User: The target is a DUF4258 domain-containing protein from the DPANN group: MKIINIEMHAFFRMIERGQRYGLDYIETKERAFNTVRSGRFAARKHLSKKHKTYCSYFSDNLSFFVVCLERDDKILIKTVIIEEGKE

The starting design is a 73-residue minibinder: KYRITVTPVNDPDSSFSKEADMNDTGTVYAKLKTKNGNSVFVVFQKDKDDDSLNVVEIMAGDDTDYTAELEEL

The two are predicted to dock like this:
Amino acid sequence: MKIINIEMHAFFRMIERGQRYGLDYIETKERAFNTVRSGRFAARKHLSKKHKTYCSYFSDNLSFFVVCLERDDKILIKTVIIEEGKE
Amino acid sequence: KYRITVTPVNDPDSSFSKEADMNDTGTVYAKLKTKNGNSVFVVFQKDKDDDSLNVVEIMAGDDTDYTAELEEL
Repeated sequence: MKIINIEMHAFFRMIERGQRYGLDYIETKERAFNTVRSGRFAARKHLSKKHKTYCSYFSDNLSFFVVCLERDDKILIKTVIIEEGKE
Repeated sequence: KYRITVTPVNDPDSSFSKEADMNDTGTVYAKLKTKNGNSVFVVFQKDKDDDSLNVVEIMAGDDTDYTAELEEL
């Protein structure tokens, strides 16, 4: 299993977007990591061809989209997007 | 209102501080600049059970190890 790191800019995104829905940083980070490890591939949220986006849906009607740069030894989270609803 | 202080482990006299407010979900965070122009990002999160504020992230743009402290103003 690859190591998951977070890019510095992504920390700001996680805090800002999680706060919007009442999620603290711990919960937001847990959901983001779960999305990278167990989420489905979500082609529509790509930033570029070299990034992969994973998606998970949670019971409070929030979807997480986690945009990653994958390398041989690690996965780097580039940003986190949180939306209401499943899709 | 809070003050975040970041201290290099290898140079304890070179600490840096920045003021920050707690957001609506109990997070206090800041990006600080070292003398060399590198960035250090620090996150403290209030514990849901006992209200303690704990450092949960220190992310530095260099190879230096840092510690972080939080002071309520």

How does it sit on the target?

Model: It lays its strands across a mostly helical surface. Binder Y29, F41, V43 and M59 cover a hydrophobic patch formed by target M8, F11, F12, I15 and Y25. Binder Q45 and E57 add polar links, while a binder loop carrying N23 and T25 rests around target Q19. All structures and binding effects here are computed estimates, which only experiments could confirm.

User: Binder N23 hydrogen-bonds to target Q19, and binder F41 lies against target M8, F11, F12 and I15. True or false: N23S/F41Y binds less tightly than its parent, the best design so far.

Model: True, it is predicted to bind less tightly. S23 keeps the hydrogen bond but not the packing, Y41 loses target I15, and binder S39 loses target M8. Tyrosine's hydroxyl may be costly to bury in this nonpolar patch.

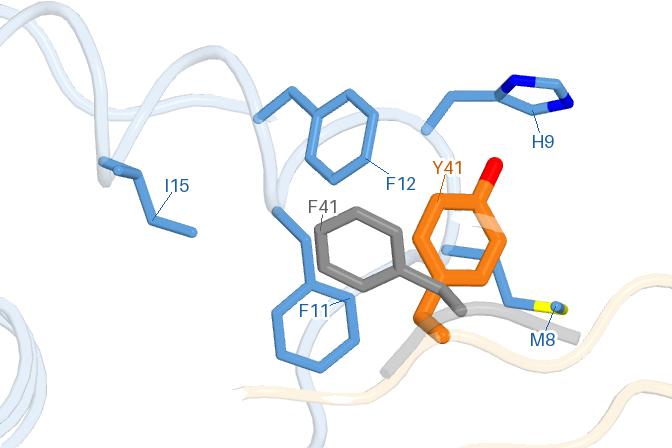
F41Y beside target M8, H9, F11, F12 and I15, with the old side chain gray, the new one orange and target residues blue. The close-ups each come from a single predicted structure, whose polar contacts are dashed; the text goes by what most predictions agree on, which may be fewer bonds.

User: Binder Q45 touches target D24 and I26 and hydrogen-bonds to target Y25's backbone. Any benefit from changing it along with the central phenylalanine, in F41V/Q45V?

Model: None, it's a predicted liability. V41 still meets target M8, F11 and F12, but V45 reaches only target I26. Valine's side chain cannot hydrogen-bond, which probably contributes.

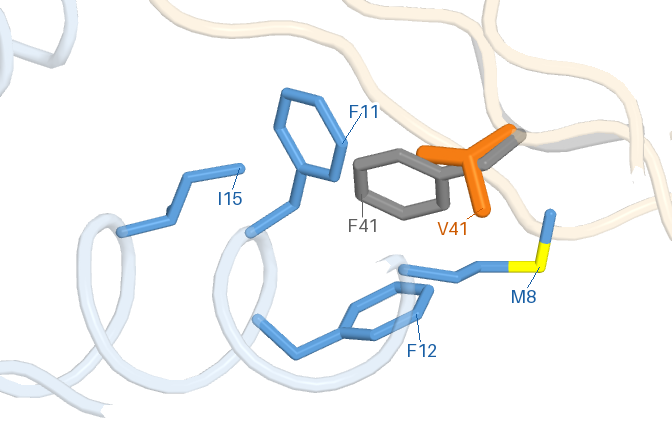
F41V beside target M8, F11, F12 and I15.

User: Binder M59 rests on target M8 and F11. If we make Q45P/M59T, again replacing that hydrogen-bonding glutamine, do we lose affinity?

Model: Yes, predicted affinity falls sharply, and no reliable binding arrangement emerges. Proline may distort its strand, while threonine offers less hydrophobic surface than methionine.

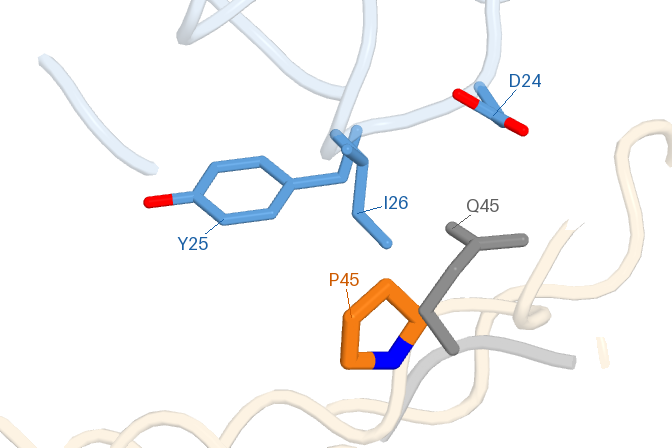
Q45P beside target D24, Y25 and I26.

User: Binder Y29 shares target F12 and I15 with binder F41. Binder E57 touches target F11, hydrogen-bonds to target Y25 and salt-bridges target K29. Would binding be better or worse after Y29E/F41P/E57R?

Model: Far worse, the predictions suggest, and the binder's placement is uncertain. A charge at the hydrophobic patch, a proline within a strand and an arginine facing lysine could each hurt.

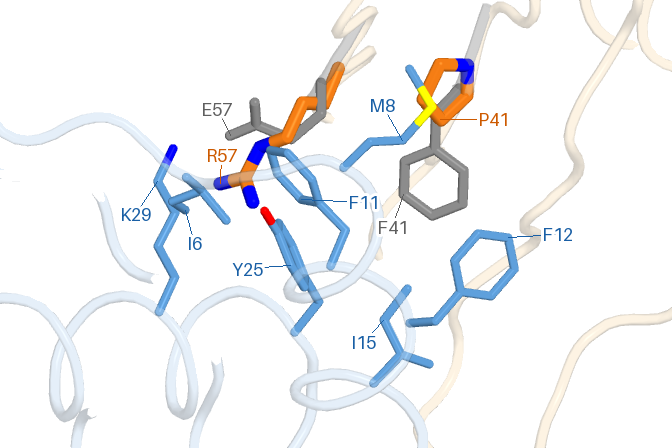
F41P/E57R overlaid on the parent's pose, near target M8, F11, F12, Y25 and K29.

User: Binder D24 grazes target Q19, and binder T25 sits against target Q19, G22, L23 and D24. With D24S/T25V/F41L, which also alters the central hydrophobic contact, would the complex be more or less stable?

Model: More stable, as modelled, so this becomes the parent. S24 and V25 keep the same partners, and L41 holds target M8, F11 and F12, so its contact with target I15 appears dispensable. The contacts don't explain the gain, though a less polar loop may be easier to bury.

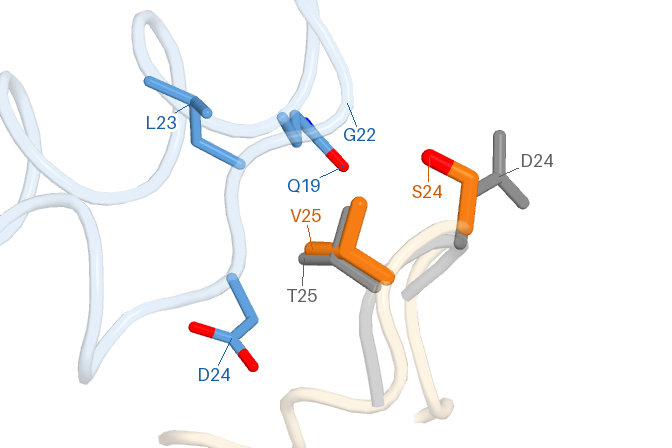
D24S/T25V beside target Q19, G22, L23 and D24.

User: Binder N23 still bonds to target Q19, while binder T27 now only brushes target I15 and Y25. Weaker or stronger with N23Y/T27Y?

Model: Much weaker by prediction, with no dependable docking. There may be too little room for the aromatic rings.

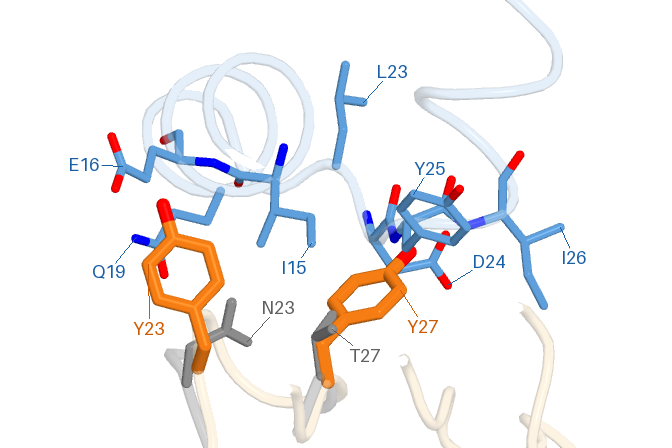
N23Y/T27Y overlaid on the parent's pose, near target I15, Q19 and Y25.

User: Binder V56 contacts target Y25 and I26, beside the backbone bond made by binder Q45. True or false: Q45M/V56F binds less tightly than the parent.

Model: True, computed binding is far weaker. Both new residues touch target Y25 and I26, and M45 also meets target D24, but the hydrogen bond is gone. Nonpolar contact may not replace it, or F56 may crowd the site.

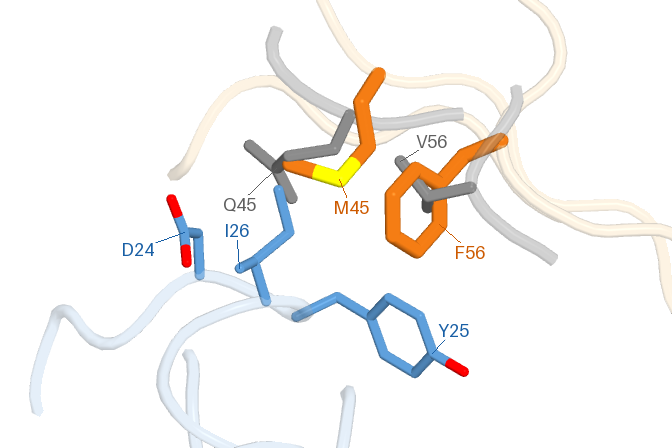
Q45M/V56F beside target D24, Y25 and I26.

User: Binder V25 lies along target Q19 and the G22 to D24 loop, binder S39 meets target M8, and binder V56 meets target Y25 and I26. Any benefit from V25F/S39T/V56I?

Model: None, it's a large predicted liability, without a trustworthy bound structure. Every side chain grows, so crowding is plausible.

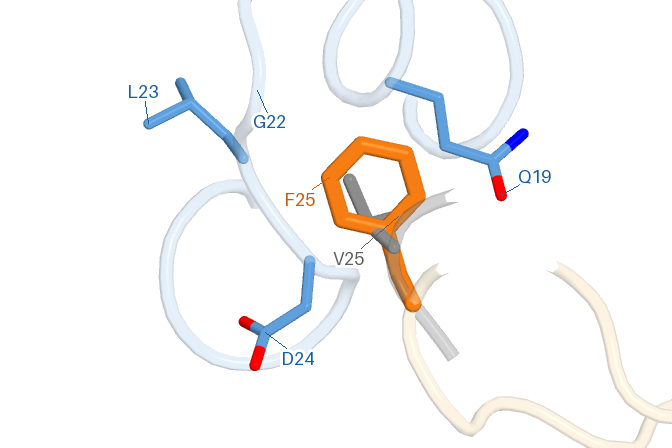
V25F beside target Q19, G22, L23 and D24.

User: L41I/Q45M/E57F changes the leucine on target M8, F11 and F12, plus both residues that hydrogen-bond to target Y25. Do we lose affinity?

Model: Yes, expected affinity drops steeply, and the new contacts are unresolved. Methionine and phenylalanine cannot supply those hydrogen bonds or the salt bridge, a likely cost.

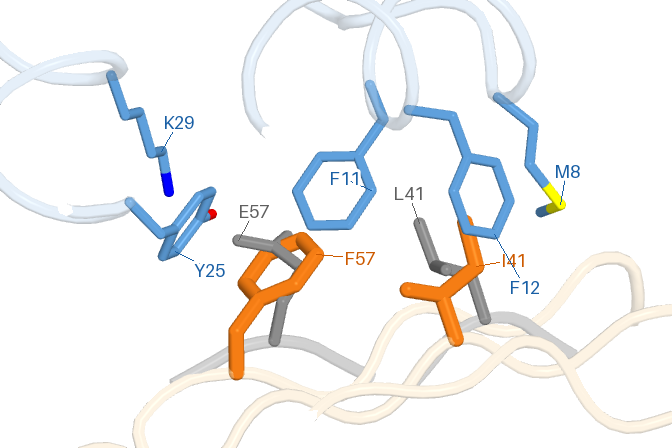
L41I/E57F beside target M8, F11, F12, Y25 and K29.

User: Binder S24 skims target Q19, binder V25 fits against the target loop, and binder Q45 holds target Y25's backbone. Better or worse after S24R/V25L/Q45Y?

Model: Much worse in the prediction, which finds no convincing fit. Added bulk around the target loop and loss of the glutamine amide are both possible causes.

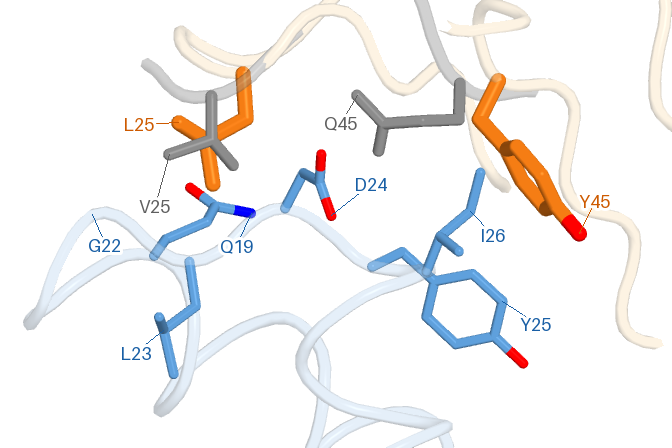
V25L/Q45Y beside target Q19 and G22 through I26.

User: Binder K48 and G61 lightly contact target D24 and M8, respectively. Would K48R/E57R/G61E, which also replaces target K29's salt-bridge partner, make the complex more or less stable?

Model: Less stable, as computed. R48 gains a salt bridge to target D24, but R57 keeps only target F11, and binder Q45 loses target I26. The new bridge seemingly cannot offset the lost links to target Y25 and K29.

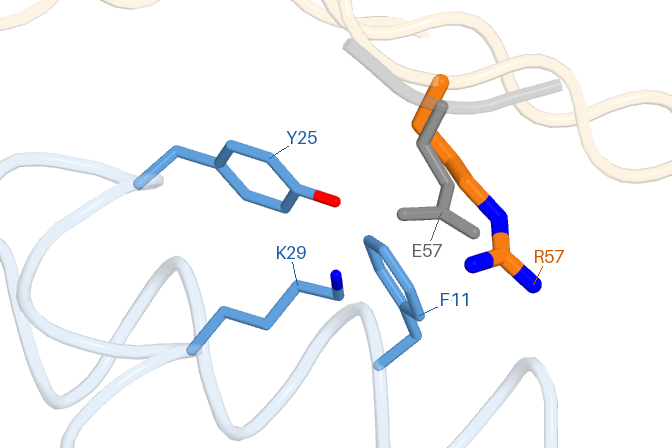
E57R beside target F11, Y25 and K29.

User: In this parent, binder M59 touches target E7, M8 and F11. Weaker or stronger with V25T/M59I, which also returns threonine to face the target loop?

Model: Neither, predicted binding is similar, and the parent stays. T25 keeps valine's partners, I59 touches only target F11, and binder T27 regains target I15. Small gains and losses may cancel.

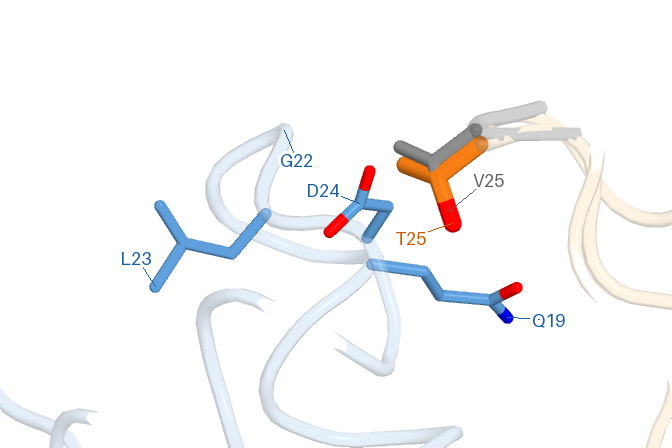
V25T beside target Q19, G22, L23 and D24.

User: N23Q/S24N/T27M changes both loop residues bonding to or grazing target Q19, and the threonine near target I15 and Y25. True or false: this mutant binds less tightly.

Model: True, by a wide predicted margin, and its position is unclear. Longer side chains might disturb the hydrogen bond or overfill the space beside target I15.

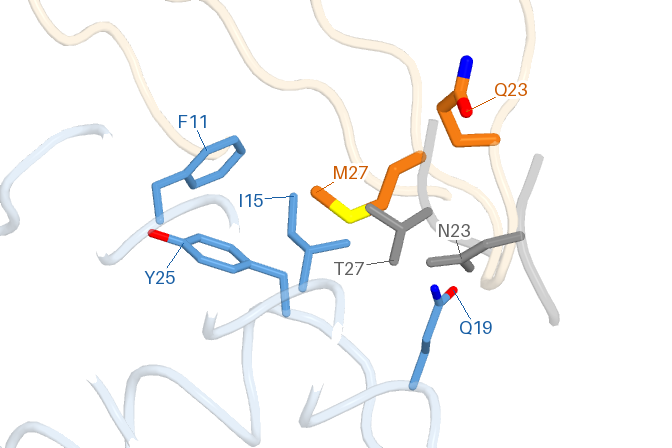
N23Q/T27M beside target F11, I15, Q19 and Y25.

User: Any benefit from V25K/T27I/Q45T, replacing the valine on the target loop, that same threonine, and the glutamine bonded to target Y25?

Model: None, it's a severe liability in the modelling, with no settled pose. Threonine is probably too short to make glutamine's bond, and lysine may fit poorly where valine sits.

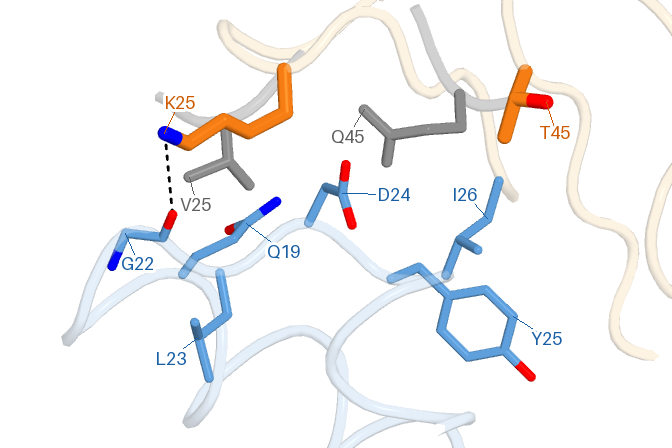
V25K/Q45T beside target Q19 and G22 through I26.

User: Binder V43 nestles against target I15 and Y25, while binder K48 just reaches target D24. If we make V43Y/K48I, do we lose affinity?

Model: Yes, a large loss is expected, and no clear interface emerges. Tyrosine may overfill valine's space, and isoleucine removes a positive charge near the target's aspartate.

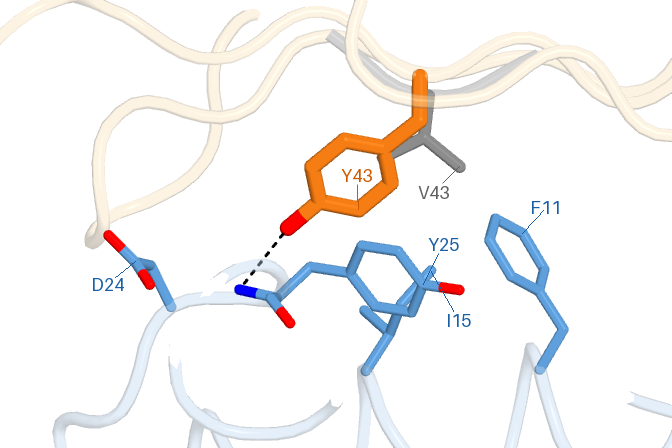
V43Y beside target F11, I15, D24 and Y25.

User: S24T/K48L/E57P alters the light contacts with target Q19 and D24, and the glutamate linking target Y25 and K29. Better or worse?

Model: Far worse by prediction, with the docking in doubt. Proline cannot make those polar links and likely disrupts its strand too.

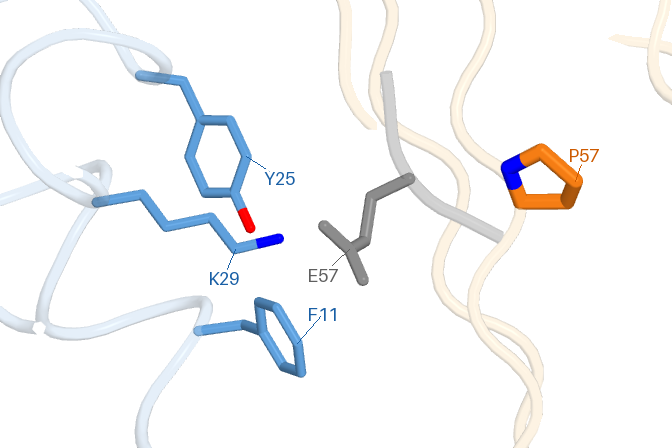
E57P overlaid on the parent's pose, near target F11, Y25 and K29.

User: Binder V56 covers target Y25 and I26, and binder M59 covers target E7, M8 and F11. Is the complex more or less stable with V56G/M59I?

Model: Less stable, as modelled. G56 makes no lasting contact, and I59 keeps only target F11. Since M59I is tolerated alongside V25T, suspicion falls on glycine, which removes packing and suits strands poorly.

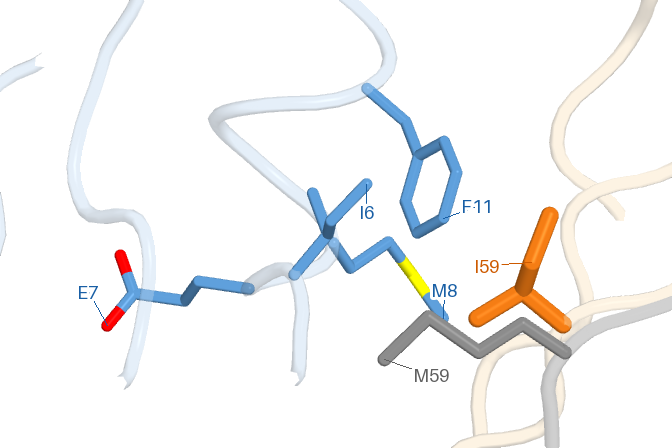
M59I beside target I6, E7, M8 and F11.

User: M59F/D63G replaces that same methionine and a loop aspartate with no persistent target contact. Weaker or stronger?

Model: Stronger by prediction, making this the new parent. F59 lies against target M8 and F11 but not E7, G63 stays clear, and binder S39 loses target M8. An aromatic ring may suit this hydrophobic spot, though either mutation could be responsible.

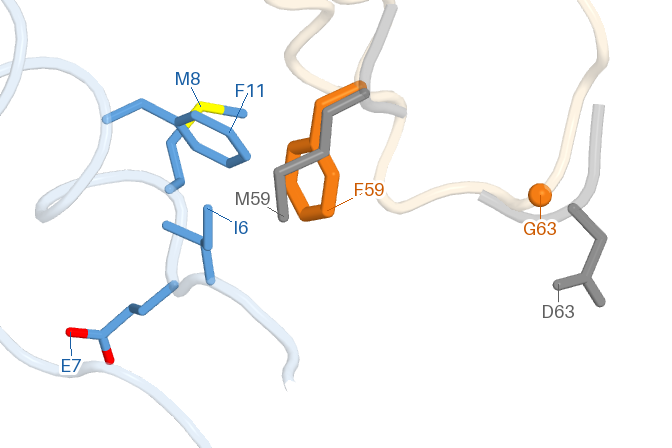
M59F/D63G with target I6, E7, M8 and F11.

User: Neither binder V6, in the first strand, nor binder G61, in a loop, now touches the target consistently. True or false: V6A/G61S binds less tightly than the parent.

Model: False, it is predicted to bind more tightly, and both mutations are kept. A6 stays off the interface, S61 only brushes target M8, and binder V43 loses target I15. These contacts don't explain the gain.

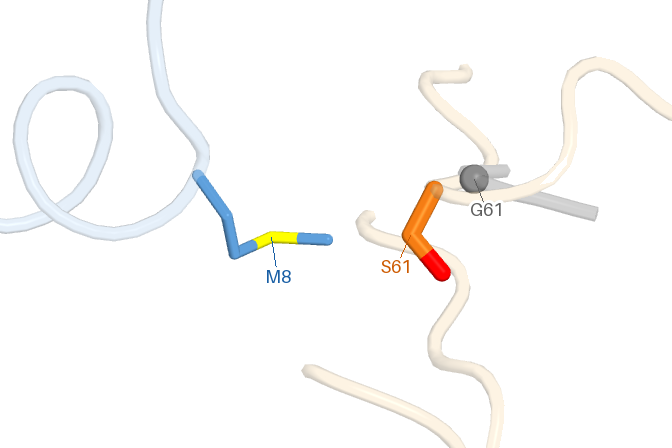
G61S beside target M8.

User: Which design is best overall?

Model: The one carrying V6A/D24S/T25V/F41L/M59F/G61S/D63G, with a confidently modelled interface and far better predicted binding than the start: KYRITATPVNDPDSSFSKEADMNSVGTVYAKLKTKNGNSVLVVFQKDKDDDSLNVVEIFASDGTDYTAELEEL

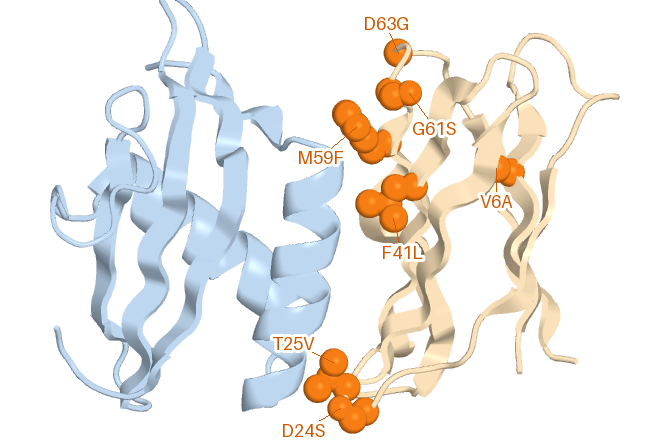
The final complex, with the target pale blue, the binder pale orange and side chains that differ from the start as orange spheres.

User: What does this target want from a binder?

Model: The predictions favor a hydrophobic center with well-placed polar links. Binder L41 and F59 cover target M8 and F11, while binder L41, Y29 and K31 meet target F12, with the tyrosine also reaching target I15. Compact side chains suit the other packing sites: valines at binder 43 and 56 against target Y25, and valine or perhaps threonine at binder 25 against the target loop.

They also favor keeping binder Q45 for target Y25's backbone and binder E57 for target Y25 and K29, with binder K48 pairing with target D24 in the final design. They disfavor replacing Q45 or E57, adding bulk at binder 23, 25, 27, 43 or 56, and putting proline or glycine in the contacting strand positions. Every mutant combines mutations, so each single-position preference remains an inference.